Swaps in a nanobody against a DUF4286 family protein

Target, a DUF4286 family protein from Alphaproteobacteria: MAEYKLLVLSNPVDGQDEEFNHWYDTVHLPDVLAVDGVVGAERFRLLSGDRWRYLAIYSLECDDPASVEAELMARAGTERMQMSAAFNLSDFFMGSAQSLAPYRPA

Starting nanobody, numbered sequentially rather than by an antibody scheme: EVQLVESGGGLVQPGGSLRLSCAASGGTISTFILGWFRQAPGKEREFVAAILARGGITAYADSVKGRFTISADNSKNTAYLQMNSLKPEDTAVYYCAKKWSNTWDDWGQGTLVTVSS

Predicted structure:
């Protein structure tokens, strides 16, 4: 198993940030963490740019992050991962990444 | 690979209604996000509506919100766009497409909708 990050950039439907964030925090994050290989999550509000308003970063421990992505897409909309009407389907990005090397000043 | 075929376009008067169909083959409509787009003469293709059928989750462009309704019939493997209160500015070729991850692909050939008196 190796360590990866899964990034999801997304938007609420206009005017529905409160419903989007409530669903995300109370329903969606638990459902994503229930997928095998997802071991952590942190959410962010983007402070710059105008395409996406929110970012979720998931920590993965798995053999193949593409399999985790496929499982997330397969569950979305089912009872195992109920989606919110506040989630804007028209524009979102999901992608996984592997660390090249952490860098910290000595 | 999914094949999408649009139908139901035609000439309609302002204020009228029309229902478009997007029939899918080579894939199951409930397994991906299906979207409708339109392109008016001399303009770029623009988003109209999308549905994730296995949860009934929908999205609409502001210009069509309240007038258009996207739906899906899994038994017929077909999505629909019900267009009510049509305006001349709704005149366009309407396309359906699939989104599974980050891109819209498997575009249909389009069906022409003309709204004119």
């Amino acid at each position: 198993m190796a360590e990866y990050k899964l990034l999801v950039l997304s938007n609420p439907v206009d005017g529905q940030d409160e419903e989007f964030n409530h669903w995300y925090d109370t329903v969606h994050l638990p459902d994503v963490l229930a997928v095998d290989g997802v071991v952590g999550a942190e959410r962010f509000r983007l402070l710059s740019g105008d395409r996406w308003r929110y970012l979720a970063i998931y920590s993965l421990e798995c053999d193949d992050p593409a399999s985790v992505e496929a499982e997330l897409m397969a569950r979305a909309g089912t009872e195992r991962m109920q989606m919110s009407a506040a989630f804007n389907l028209s524009d979102f990005f999901m992608g996984s990444a592997q660390s090249l090397a952490p860098y910290r000043p000595a | 690979e999914v094949q999408l075929v649009e139908s139901g376009g035609g000439l309609v008067q302002p204020g009228g209604s029309l229902r478009l169909s997007c029939a899918a083959s080579g894939g199951t409509i409930s397994t991906f996000i299906l979207g409708w787009f339109r392109q008016a003469p001399g303009k770029e293709r623009e988003f109209v509506a999308a549905i994730l059928a296995r949860g009934g989750i929908t999205a609409y462009a502001d210009s069509v919100k309240g007038r258009f309704t996207i739906s899906a019939d899994n038994s017929k493997n077909t999505a629909y766009l019900q267009m009510n209160s049509l305006k001349p500015e709704d005149t366009a070729v309407y396309y359906c497409a699939k989104k599974w991850s980050n891109t819209w692909d498997d575009w249909g050939q389009g069906t022409l909708v003309t709204v004119s008196s």

All structures and binding outcomes here were predicted by computer, not measured.

Trial 1 made the binder swaps I51F+A59G in CDR2, and the calculation showed no real preference between this variant and the start. Position 51 only grazed target L89 with either side chain. Glycine at 59 gave up alanine's faint contacts with target N88, L89 and S90. The start remained the running best.

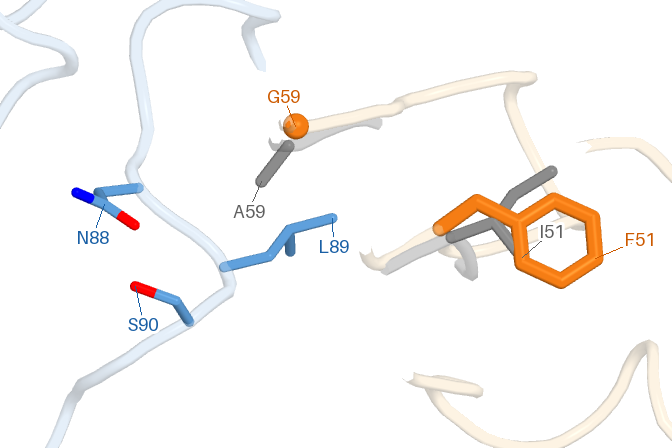
I51F+A59G near target N88, L89 and S90, with old side chains in gray, new ones in orange and target residues in blue. The close-ups each come from a single predicted structure, whose polar contacts are dashed; the text counts only contacts that most of the models share.

Trial 2, G55F+K99R+N102L, ranked far lower than the running best. Binder G55 had brushed target G77, K99 had rested against target F92, and N102 had packed against target F93 while hydrogen bonding to the M94 backbone. The variant could not be placed reliably, so its contacts gave no explanation.

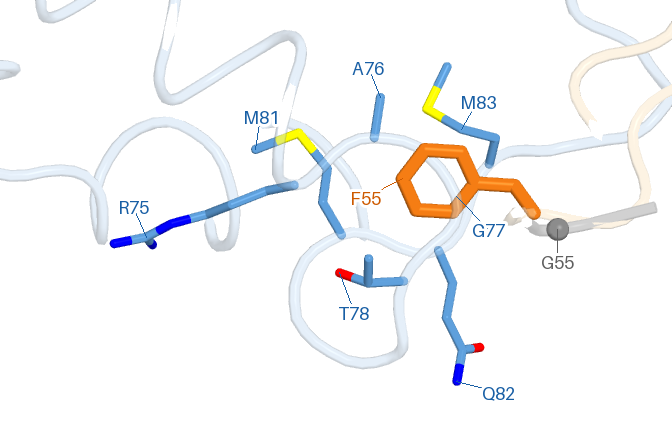
G55F overlaid on the earlier pose, near target G77, T78 and M83.

Trial 3 combined I33N+N102L and was strongly disfavored. The first swap put a polar amide where isoleucine had met hydrophobic target L89 and F92, and the second removed an amide beside target F93 and M94. Either could have been costly, but no dependable complex emerged to show how.

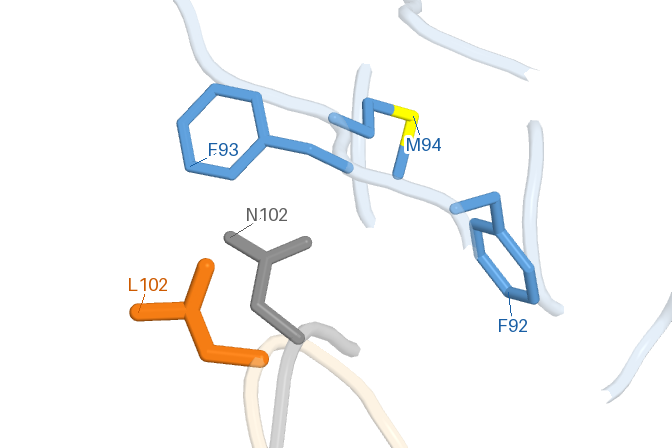
N102L overlaid on the earlier pose, beside target F92, F93 and M94.

Trial 4, R54W+K99R+N102K, ranked much lower. Binder R54 had hydrogen bonded to the target backbone at M73 and A76, where a helix gives way to a loop. A rigid indole may have been a poor substitute there, but the binding arrangement was uncertain, and the residues facing target F92 to M94 had changed too.

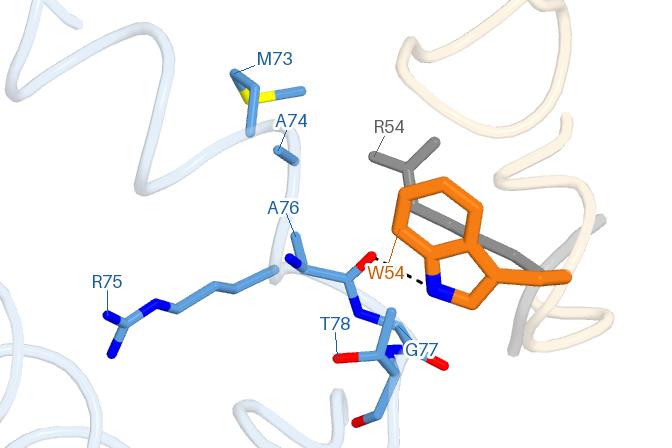
R54W beside target residues M73 through T78.

Trial 5 introduced A53S+G55A, which the calculation favored, making it the running best. Position 53 had no persistent target contact before or after. Binder A55 packed against target M83, where glycine had only skimmed target G77. Elsewhere, binder I57 lost its packing with target M83, and W100 with target A70. A methyl group against methionine was a plausible source of the gain, though neither swap was tested alone.

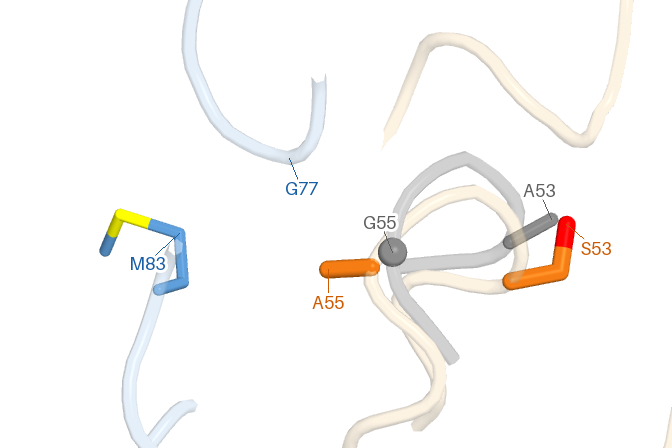
A53S+G55A with target G77 and M83.

Trial 6, T31L+R54K, ranked lower than this new running best and was dropped. Neither threonine nor leucine at 31 engaged the target steadily. Lysine at 54 kept the hydrogen bonds that arginine now made to the target backbone at M73, A74 and A76, along with packing against G77, but lost the contact with target T78. That loss may have contributed.

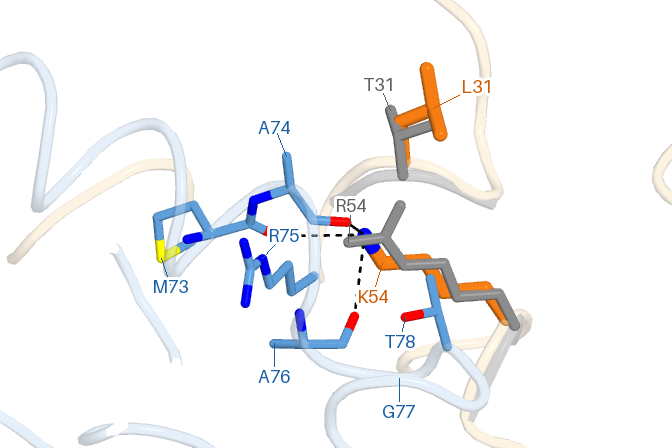
T31L+R54K with target residues M73 through T78.

Trial 7 brought in K99I+N102T and ranked far lower. Isoleucine at 99 still lay against target F92, but threonine at 102 held neither the packing with target F93 nor the bond to the M94 backbone. Other contacts shifted, with binder L52 leaving target L89 and I57 replacing A55 against target M83. Releasing the target strand was a likely cost, though it could not be separated from the change at 99.

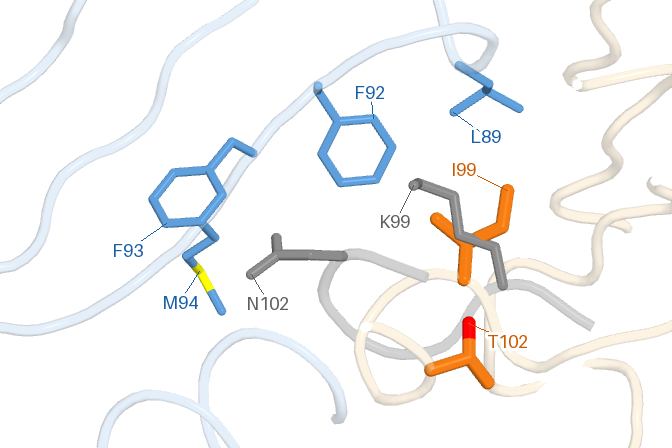
K99I+N102T with target L89, F92, F93 and M94.

Trial 8, R54D+T58R, was heavily disfavored by the calculation. Binder R54 had bonded to the end of the target helix, where exposed carbonyl oxygens generally suit a positive donor better than a short, negative aspartate. Binder T58 had made only glancing contact with target L89. With no trustworthy placement of the variant, the charge argument stayed an inference.

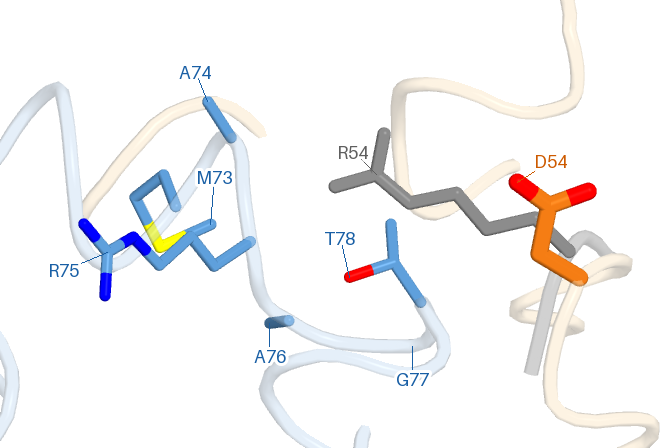
R54D next to target residues M73 through T78.

Trial 9 tested R54P+S101K+N102Y, which ranked much lower. Proline could not donate the hydrogen bonds that binder R54 had made, and the other swaps added bulk near target F92 to M94. The prediction left the binder's position unresolved, and no single swap could be blamed.

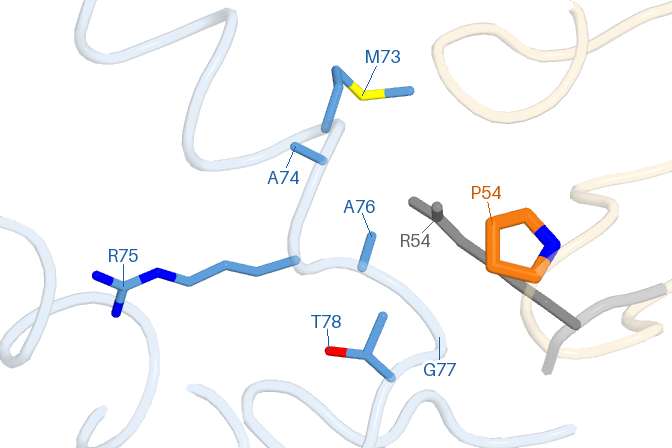
R54P alongside target residues M73 through T78.

Trial 10, T31L+R54K+N102G, ranked higher and became the running best. Binder L31 lightly touched target M73, while K54 bonded to the target backbone at M73 and A74. Glycine at 102 gave up packing with target F93 and made a backbone-to-backbone hydrogen bond with target M94. Binder K99 gained a bond to the target F92 backbone, I57 gained packing with target M83 and S84, and D62 no longer sat close to the like-charged target D14.

Only N102G separated this variant from trial 6, so in that background glycine turned a loss into a gain. Removing the side chain probably let the CDR3 backbone settle against the target strand.

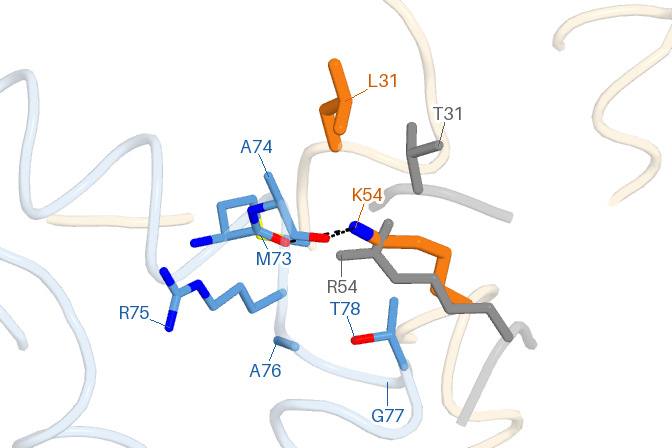
T31L+R54K shown with target residues M73 through T78.

Trial 11 paired W100Y+G102W and was strongly disfavored. Binder W100 had hydrogen bonded to the target E69 backbone and packed against L72, M73 and M94, whereas tyrosine met only target A70 and M73. Tryptophan at 102 reached target F93 but lost the backbone bond to M94. CDR2 also lost contacts with target M73, M83 and L89, suggesting that the disturbance spread beyond CDR3.

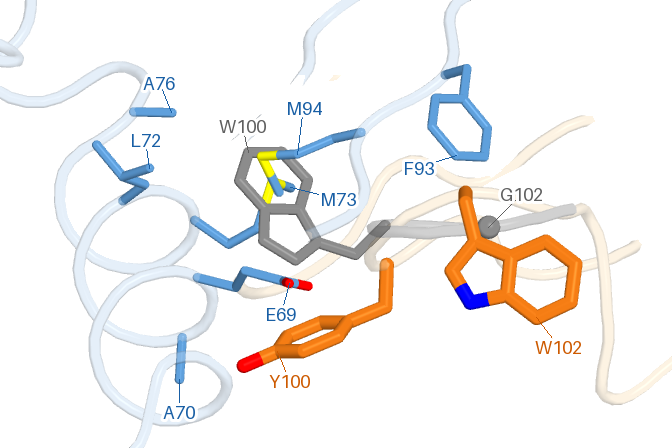
W100Y+G102W among target E69, A70, L72, M73, F93 and M94.

Trial 12, S101T+T103S, was favored and carried forward as the running best. Serine at 101 had hydrogen bonded to target E69 and packed against M94. Threonine packed against both, without the hydrogen bond. Position 103 had no lasting target contact in either form, so threonine's extra methyl group was the likelier explanation, although the swaps were not separated.

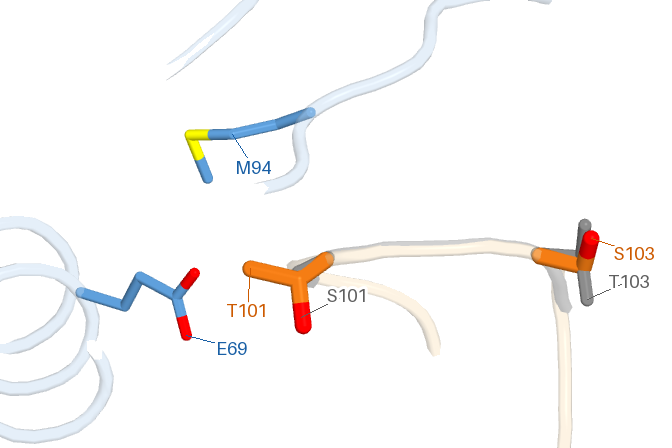
S101T+T103S with target E69 and M94.

Trial 13 made A55G+I57E+G102L and ranked far lower. The swaps removed the methyl group facing target M83, put a charge where isoleucine had covered target M83, S84, A85 and L89, and added a side chain beside the bond to target M94. Each was a plausible liability, but the modelled complex was too uncertain to distinguish them.

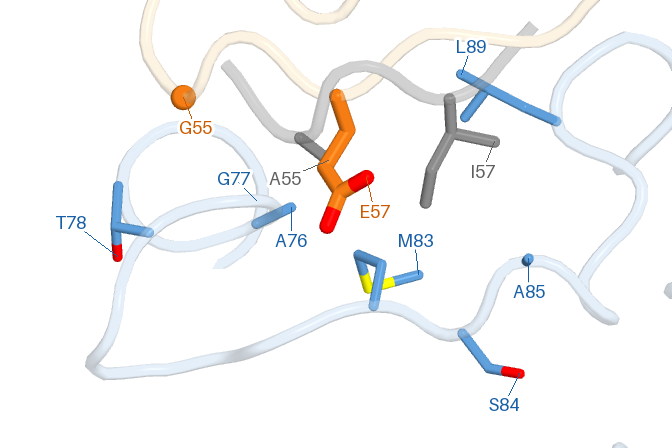
A55G+I57E near target M83, S84, A85 and L89.

Trial 14, I57V+K99F, was sharply disfavored. Valine at 57, just one carbon smaller, kept target L89 but lost M83, S84 and A85. Phenylalanine at 99 still packed against target F92 but made no bond to its backbone. Binder K54 also lost its bond to target A76, which the running best had regained. Hydrophobic character alone seemed insufficient to replace the lost reach and hydrogen bonding.

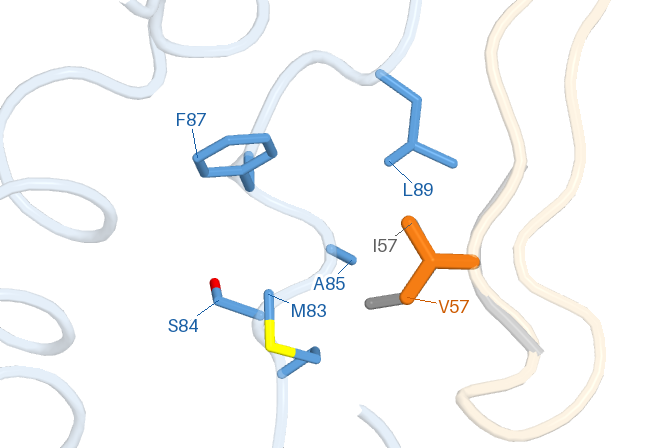
I57V with target M83, S84, A85, F87 and L89.

Trial 15 tried K54R+A55Y, and the variant ranked much lower. No credible binding geometry was obtained. Arginine at 54 had been accommodated in earlier designs, so suspicion fell on tyrosine, which may have been too large for the space alanine filled against target M83.

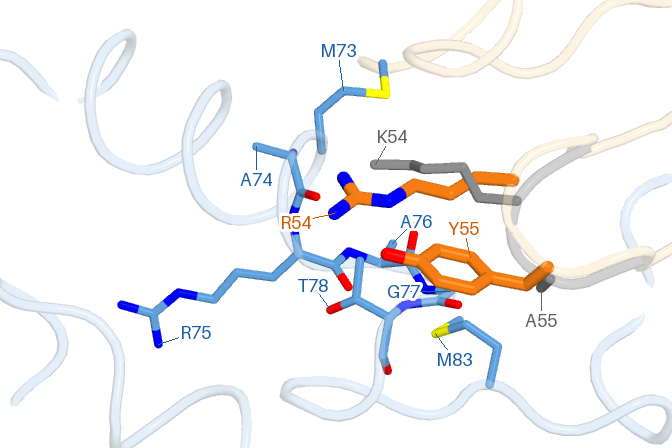
K54R+A55Y overlaid on the earlier pose, with target M73 through T78 and M83.

Trial 16, I51K+K54I+I57M, ranked far below the running best. Position 51 stayed at the fringe of target L89. Isoleucine at 54 packed against target T78 but lost the backbone bonds to M73, A74 and A76. Methionine at 57 kept target M83 and L89, exchanging S84 and A85 for F87. The missing hydrogen bonds were the most evident cost, though perhaps not the only one.

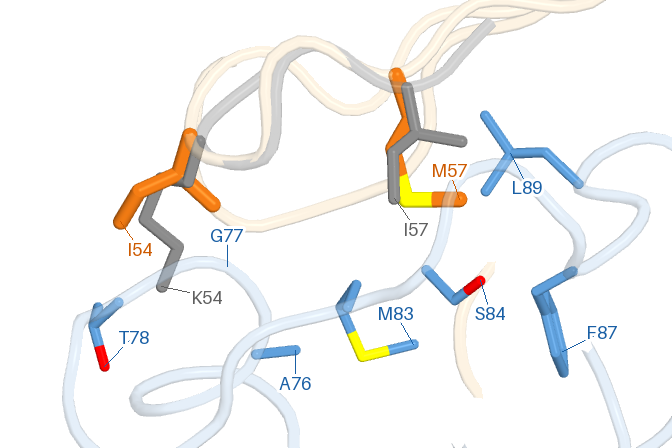
K54I+I57M near target A76, T78, M83, F87 and L89.

Trial 17 combined I57V+A59P+G102P and was heavily disfavored. Valine shortened the side chain lying along the target loop, and proline replaced an alanine that had packed against target L89 and S90. Proline at 102, rigid and lacking an amide hydrogen, may have disrupted the backbone pairing with target M94. The variant's placement was too doubtful to confirm this.

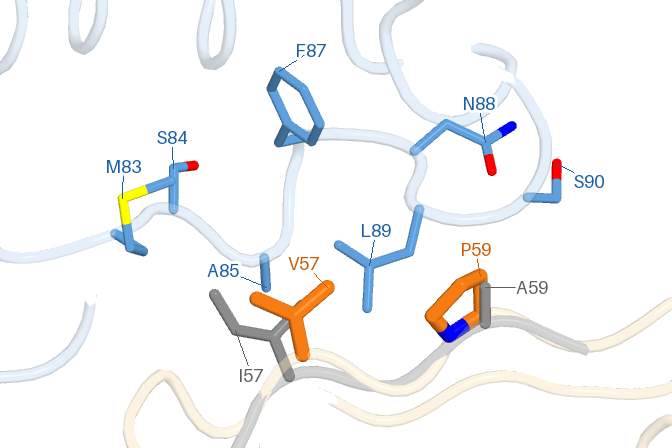
I57V+A59P overlaid on the earlier pose, near target M83, S84, A85, L89 and S90.

The overall best was the design from trial 12, which carried T31L+A53S+R54K+G55A+S101T+N102G+T103S and ranked far higher than the start.

Final nanobody: EVQLVESGGGLVQPGGSLRLSCAASGGTISLFILGWFRQAPGKEREFVAAILSKAGITAYADSVKGRFTISADNSKNTAYLQMNSLKPEDTAVYYCAKKWTGSWDDWGQGTLVTVSS

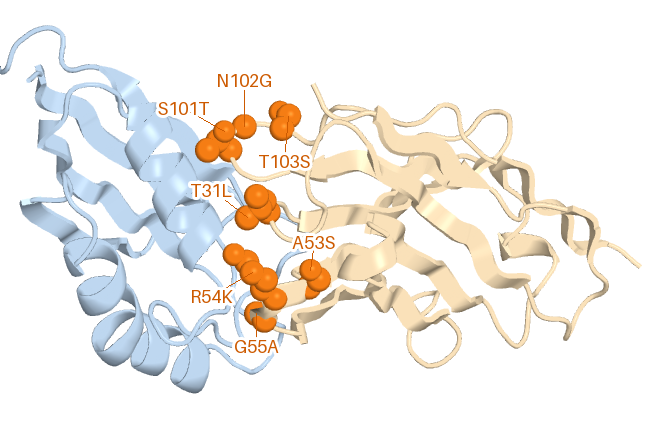
The final complex, with the target in pale blue, the binder in pale orange and side chains that differ from the start as orange spheres.

Against this target, the predictions favored a binder that combined hydrogen bonds to exposed backbone with closely fitted hydrophobic packing. In CDR3, the best supported preference was glycine at 102, paired with the target M94 backbone. Around it, the favored design had lysine at 99 to pack and hydrogen bond at target F92, tryptophan at 100 to span target L72, M73 and M94, and threonine at 101 against target E69 and M94.

In CDR2, the predictions favored a long, positive donor at 54, lysine or arginine, for the target backbone at M73, A74 and A76. They also favored a small alanine at 55 against target M83, and isoleucine at 57 along target M83, S84, A85 and L89. Binder I33, F47, L52 and A59 supplied nonpolar packing around target L89, S90 and F92.

Disfavored designs had bulky, branched or proline residues at 102, acidic or nonpolar residues at 54, aromatics at 55, asparagine at 33, or replacements for I57, K99 or W100. These changes always came with other swaps, so they marked patterns to avoid rather than individually established penalties on predicted binding.